# Antibody Fv variants against ribosomal protein uL18

The target is bacterial large ribosomal subunit protein uL18.

Target sequence: MFKKVDRKASRQKKQMSIRNKISGTPERPRLSVFRSNTNIFAQLIDDVNGVTLVSASTIDKALKGSIANGGNIEAAKAVGKAIAERAKEKGIDAIVFDRSGYKYTGRVAALADAAREAGLSF

Starting Fv, heavy chain (HC) and light chain (LC), each numbered sequentially: VH: QVQLVQSGAEVKKPGASVKVSCKASGYTFTRHAMHWVRQAPGQGLEWMGYIVPYSGKTKYHQNFKDRVTMTRDTSISTAYMELSRLRSDDTAVYYCARNIYGLGVNSALEYWGQGTTVTVSS VL: DIVMSQSPSSLSASVGDRVTITCKSSQSIYHDGMGVNRLAWYQQKPGKSPKLLIFWASIRASGVPDRFSGSGSGTDFTLTISSLQPEDFATYYCQQTSNGFTFGQGTKLEIK

The two are predicted to dock like this:
Amino acid sequence: MFKKVDRKASRQKKQMSIRNKISGTPERPRLSVFRSNTNIFAQLIDDVNGVTLVSASTIDKALKGSIANGGNIEAAKAVGKAIAERAKEKGIDAIVFDRSGYKYTGRVAALADAAREAGLSF
Amino acid sequence: QVQLVQSGAEVKKPGASVKVSCKASGYTFTRHAMHWVRQAPGQGLEWMGYIVPYSGKTKYHQNFKDRVTMTRDTSISTAYMELSRLRSDDTAVYYCARNIYGLGVNSALEYWGQGTTVTVSS
Amino acid sequence: DIVMSQSPSSLSASVGDRVTITCKSSQSIYHDGMGVNRLAWYQQKPGKSPKLLIFWASIRASGVPDRFSGSGSGTDFTLTISSLQPEDFATYYCQQTSNGFTFGQGTKLEIK
Repeated sequence: MFKKVDRKASRQKKQMSIRNKISGTPERPRLSVFRSNTNIFAQLIDDVNGVTLVSASTIDKALKGSIANGGNIEAAKAVGKAIAERAKEKGIDAIVFDRSGYKYTGRVAALADAAREAGLSF
Repeated sequence: QVQLVQSGAEVKKPGASVKVSCKASGYTFTRHAMHWVRQAPGQGLEWMGYIVPYSGKTKYHQNFKDRVTMTRDTSISTAYMELSRLRSDDTAVYYCARNIYGLGVNSALEYWGQGTTVTVSS
Repeated sequence: DIVMSQSPSSLSASVGDRVTITCKSSQSIYHDGMGVNRLAWYQQKPGKSPKLLIFWASIRASGVPDRFSGSGSGTDFTLTISSLQPEDFATYYCQQTSNGFTFGQGTKLEIK
């Protein structure tokens, strides 16, 4: 097993890994998910400018009336579809998915799959 | 675990500058804005600005924009706040603080540094 | 700037009391796309950094006891402590995170 021989090279490699892994741009923003026990929230984030370009949630105006339970798979699918549709309205069709430390299962996977089915490329 | 460790206390004369550092660990430094907030003795919290570490883009509160410079060094996961032309009413504790994971710059400040006391006296 | 006005500026209460602190913004901080109000509450004890209690007006941060709750919408917001404990002696700040990230002036809570 190789130990650190060159601190500068090791730091540069770590830095490049961080930079390349999950960073959103205006053209290909980062889909970030936050879930609580009763709701799920999605954002398309431009990490270059530090702004949210598009958002959707189980409690936003458009979805609140059509979602009885914000904490289930069906609600997550609704949010995934909504964020994809809103992204397309702003000319965004490609994203980088950030599961935000969650496992890619359950509500997080359902949201991502619905966004992909609705036309987001990732 | 997330940690924000700030540089030590500083004593400055009016007209000088101070540069406070904030070293981040336990998360992907480039995916979160770093905010700076100060608190004068016996006073409330005052937001100064933030930096987006990925791009180096900044936003400053209008009260500070002519005197504050926020920078970062992504190779060592460190943010900096420099305040110039110090006055006695700049005596305060200066905090760095990071937004909630995955929620962007418009989220609340989840993790705070320990604070750096800056005393400006003749 | 969006001005944040807290009231009261200080109060005294006994252990077990229900207390409320209000915060008003000079304009709406509701974010239509997320369905949230961009308001946070912080607790600060003497000599310590602020601690996040509530974000988006009503969501408790991790590890915050359920005696702390937040409510309100638009411009009018309330932090409630349902049963005051000795460790709740602190100053409480609201903050809007919509534009300019301004804090309220603080409410000092003293235990009788």

All structures and all effects of sequence changes here are computed predictions, not measurements.

## Step 1: LC Met34 to Asp

The LC Met34 to Asp variant is predicted to bind about as well as the start, which remains the running best. Met34 lies against target Phe41, Gln43 and Ser55, and its backbone hydrogen-bonds to target Ser57. Asp only grazes target Ser55 and Asp60.

The pose shifts, and HC Val105 leaves target Gly50. New contacts may offset these losses: HC Ile100 meets target Phe34, the HC Gly104 backbone bonds to target Gln43, and LC Val36 meets target Ile59.

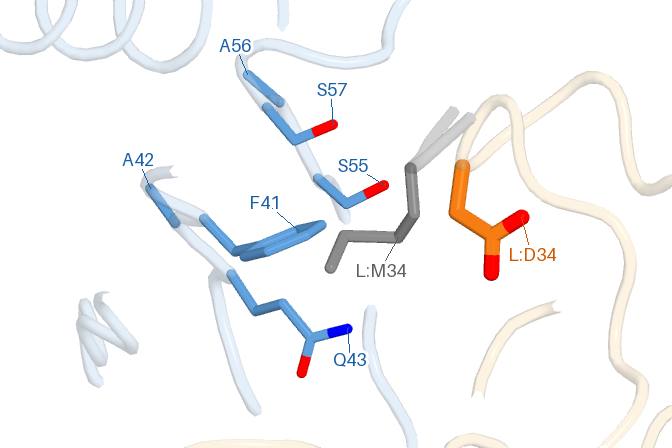
LC Met34 (gray) to Asp (orange), with target residues including Phe41, Gln43, Ser55 and Ser57 in blue. In every panel, a dashed line is a polar contact in that particular model; the text follows the consensus of the predictions, so the two can differ.

## Step 2: LC Asp32 to Asn

Following LC Asp32 to Asn, the Fv is predicted to bind far more weakly, so Asp stays. Asp32, in CDR-L1, only brushes target Asp60 and Lys61, yet the variant cannot be placed reliably on the target. Asn is similar in size but neutral, which suggests that negative charge near target Lys61 matters.

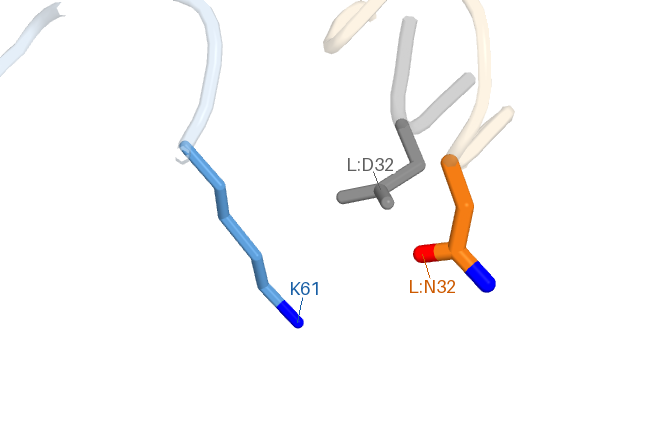
LC Asp32 to Asn, overlaid on the earlier pose beside target Lys61.

## Step 3: LC Asp32 to Leu

Following LC Asp32 to Leu, the modelled complex is far less stable, and the running best is unchanged. Again there is no dependable pose to inspect. Leu removes both the charge and the side-chain hydrogen bonding of Asp. Either could help position the loop, though Asp's slight contacts do not explain so large a loss.

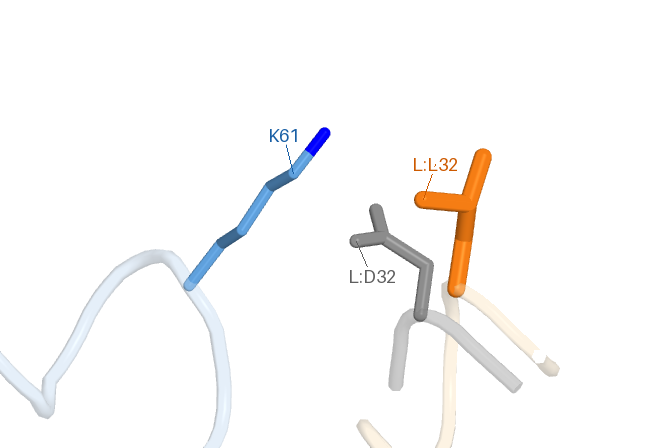
LC Asp32 to Leu, superimposed on the earlier pose with target Lys61.

## Step 4: LC Ile59 to Phe

With LC Ile59 to Phe introduced, predicted affinity rises, and the variant becomes the running best. Ile at this CDR-L2 position hardly reaches target Phe41, whereas Phe rests against it. The larger ring plausibly extends the aromatic cluster that LC Phe55 and Trp56 form with target Phe34 and Phe41. Elsewhere, HC Tyr101 gains a hydrogen bond to target Asp98.

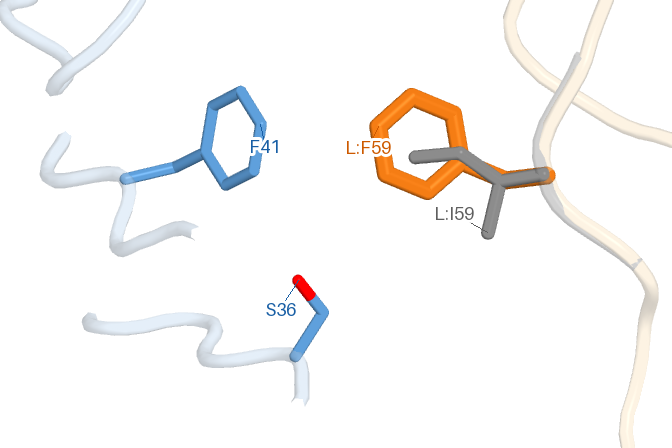
LC Ile59 to Phe, with target Ser36 and Phe41.

## Step 5: HC Tyr101 to Pro

For the HC Tyr101 to Pro variant, computed binding strength stays about level, and Tyr is retained. Tyr101, in CDR-H3, hydrogen-bonds to target Asp98 and Ser100. Pro makes no consistent contact, and the bond from the HC Leu103 backbone to target Gln43 also disappears. The contacts do not explain why these losses cost so little.

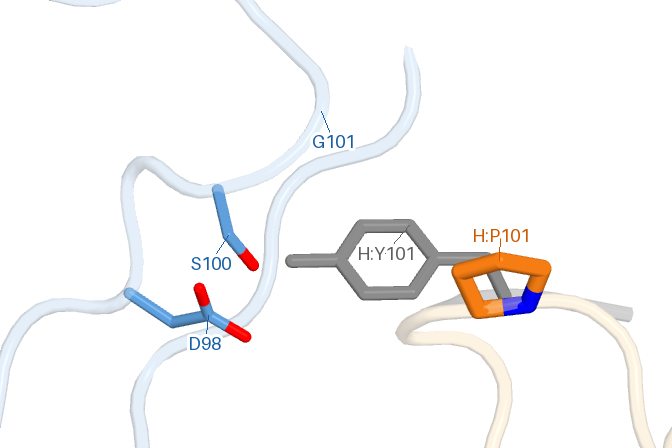
HC Tyr101 to Pro, with target Asp98, Ser100 and Gly101.

## Step 6: HC Arg31 to Phe

Were the Fv to take on HC Arg31 to Phe, little change in binding would be expected, so Arg stays. In CDR-H1, Arg31 forms a salt bridge with target Asp98, hydrogen-bonds to target Ser100 and touches target Ile22, but it also lies near the positive target Arg30.

Phe instead leans on target Ile22 and Ser23. HC Val52 gains contact with target Asn49, while HC Leu103 loses its bond to target Gln43 and HC Val105 leaves target Gly50. Relief of charge repulsion, together with the new packing, may balance the lost bonds.

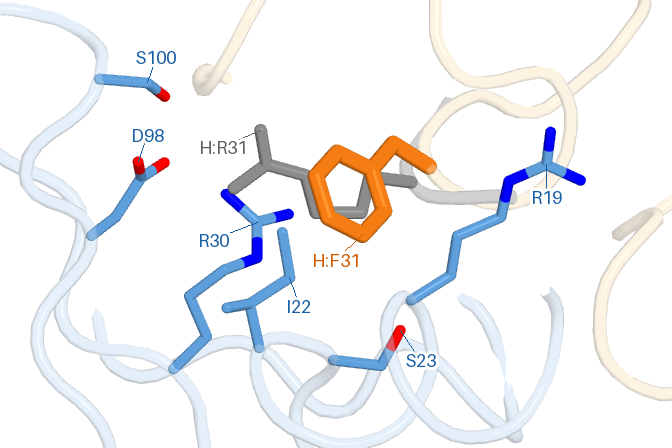
HC Arg31 to Phe, with target residues including Ile22, Ser23, Arg30 and Asp98.

## Step 7: LC Met34 to Leu

The LC Met34 to Leu variant is predicted to bind better and becomes the running best. Leu keeps Met's packing against target Phe41, Gln43 and Ser55 and its backbone bond to target Ser57, while HC Val105 loses touch with target Gly50.

No new contact accounts for the gain. A less flexible hydrophobic side chain may settle onto these target strands at lower cost, preserving the packing that Asp gives up.

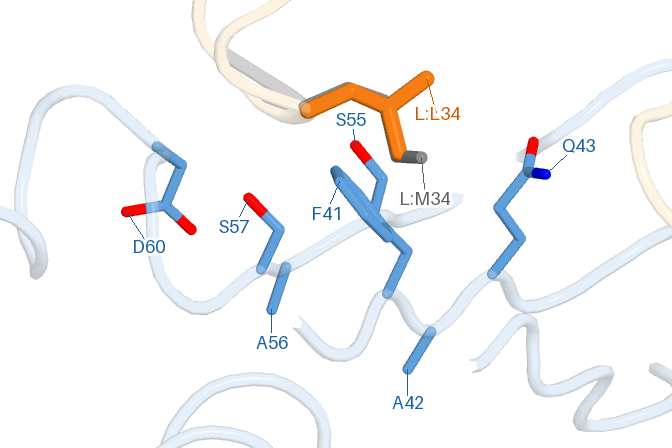
LC Met34 to Leu, with target residues including Phe41, Gln43, Ser55 and Ser57.

## Step 8: HC Leu103 to Asp

Following HC Leu103 to Asp, the Fv is predicted to bind about as strongly as before, and Leu is kept. Leu103, in CDR-H3, sits against target Phe34, whereas Asp hydrogen-bonds to target Gln43. Trading hydrophobic packing for a polar bond appears roughly even here.

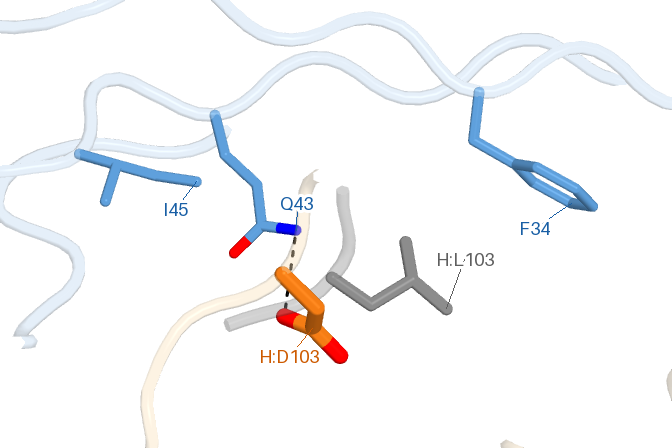
HC Leu103 to Asp, with target Phe34, Gln43 and Ile45.

## Step 9: LC Gly35 to Met

Following LC Gly35 to Met, the modelled complex is much less stable, so Gly remains. Gly35 skims target Ser57, Ile59 and Asp60, and the Met variant has no trustworthy placement. There may be no room for a long side chain, or CDR-L1 may need a backbone turn that glycine adopts easily.

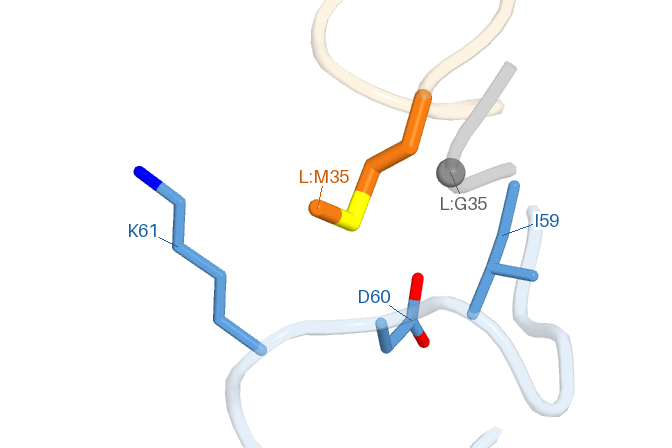
LC Gly35 to Met, with target Ile59, Asp60 and Lys61.

## Step 10: LC Asp32 to His

With LC Asp32 to His introduced, predicted affinity falls, and the substitution is dropped. In the running best, Asp32 shares a backbone-to-backbone hydrogen bond with target Lys61. His merely grazes target Asp60, and the neighbouring LC Gly33 loses its backbone bond to target Ser55.

Asn, Leu and His all remove the carboxylate, which may hold the loop where its backbone can meet the target.

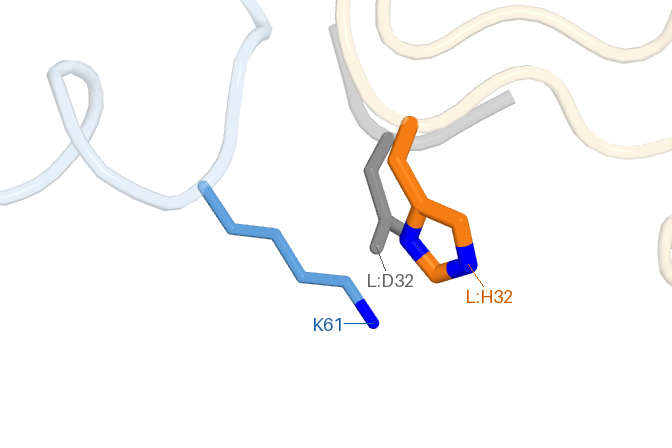
LC Asp32 to His, with target Lys61.

## Step 11: LC His31 to Tyr

For the LC His31 to Tyr variant, computed binding strength grows, and the substitution joins Phe59 and Leu34 in the LC of the running best. His31 makes only marginal contact with target Ser55, while Tyr hydrogen-bonds to it. The longer, hydroxyl-tipped side chain probably spans a gap that His cannot.

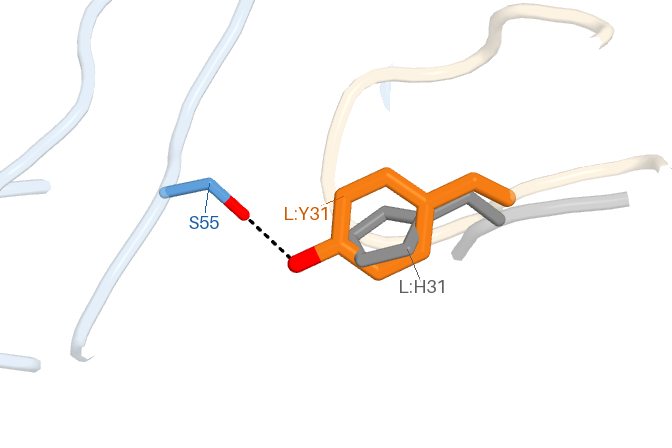
LC His31 to Tyr, with target Ser55.

## Step 12: HC Gly102 to Gln

Were the Fv to take on HC Gly102 to Gln, about the same binding would be expected, so Gly stays. Both residues hydrogen-bond to target Ser32 through the backbone, which may be why the added side chain matters little.

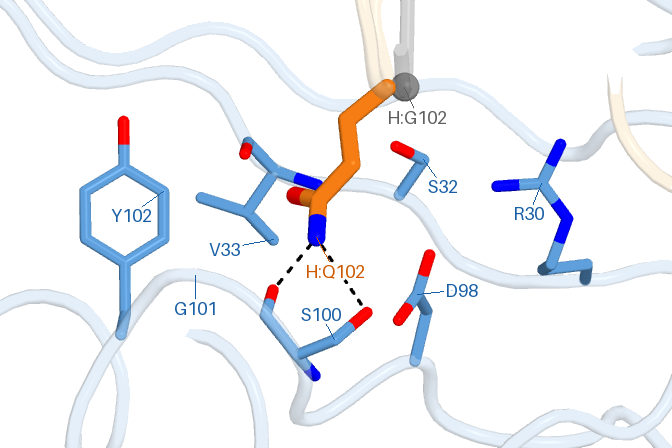
HC Gly102 to Gln, with target residues including Arg30, Ser32 and Asp98.

## Step 13: HC Val52 to Ile

The HC Val52 to Ile variant is predicted to bind about equally well and is not carried forward. Either side chain at this CDR-H2 position rests against target Asn49 and Gly50. Ile's extra carbon finds no new partner.

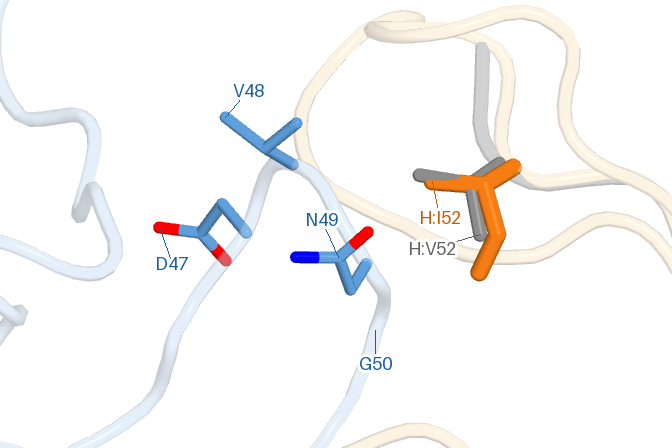
HC Val52 to Ile, with target Asp47, Val48, Asn49 and Gly50.

## Step 14: LC Val36 to Tyr

Following LC Val36 to Tyr, the Fv is predicted to bind far more weakly, and Val is retained. Val36 nestles against target Phe41, and the Tyr variant yields no convincing bound arrangement. LC Leu34, Trp56 and Phe59 already surround that ring, so a bulky Tyr may overcrowd it.

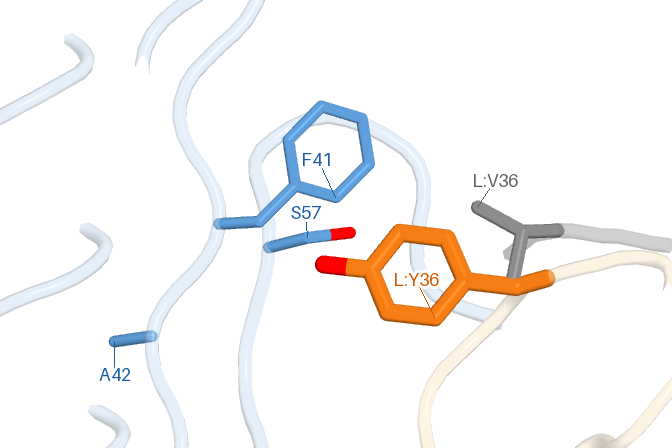
LC Val36 to Tyr, overlaid on the earlier pose with target Phe41, Ala42 and Ser57.

## The overall best design

The best design carries three LC substitutions: Ile59 to Phe, Met34 to Leu and His31 to Tyr. It is predicted to bind far better than the start, and its interface is modelled with confidence.

Final sequence: VH: QVQLVQSGAEVKKPGASVKVSCKASGYTFTRHAMHWVRQAPGQGLEWMGYIVPYSGKTKYHQNFKDRVTMTRDTSISTAYMELSRLRSDDTAVYYCARNIYGLGVNSALEYWGQGTTVTVSS VL: DIVMSQSPSSLSASVGDRVTITCKSSQSIYYDGLGVNRLAWYQQKPGKSPKLLIFWASFRASGVPDRFSGSGSGTDFTLTISSLQPEDFATYYCQQTSNGFTFGQGTKLEIK

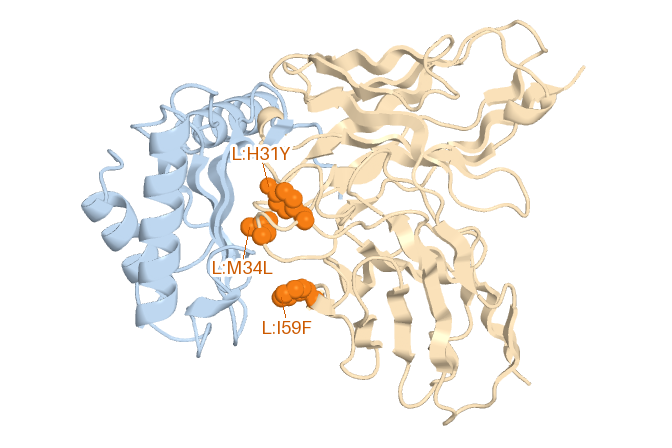
The whole final complex, with the target pale blue, the Fv pale orange and the side chains that differ from the start as orange spheres.

## What this target wants from a binder

The predictions favor close hydrophobic packing around Phe34 and Phe41 on the target's strands. Aromatic rings at LC positions 55, 56 and 59 supply much of it, together with LC Leu34 and the compact LC Val36.

They also favor a CDR-L1 that hydrogen-bonds to the target. LC Tyr31 reaches target Ser55, while the backbones of LC Asp32, Gly33 and Leu34 bond to target Lys61, Ser55 and Ser57, respectively.

On the HC, CDR-H2 covers target Val48 to Gly50, Arg31 and Tyr101 engage target Asp98, and Gly102 and Leu103 meet target Ser32 and Phe34. This side appears more tolerant, since the single substitutions tried at HC positions 31, 52, 101, 102 and 103 each leave predicted binding about level.

The changes the predictions disfavor all lie in CDR-L1: replacing LC Asp32, or adding bulk at LC Gly35 or Val36. Even a residue with little direct target contact can be hard to replace in this loop.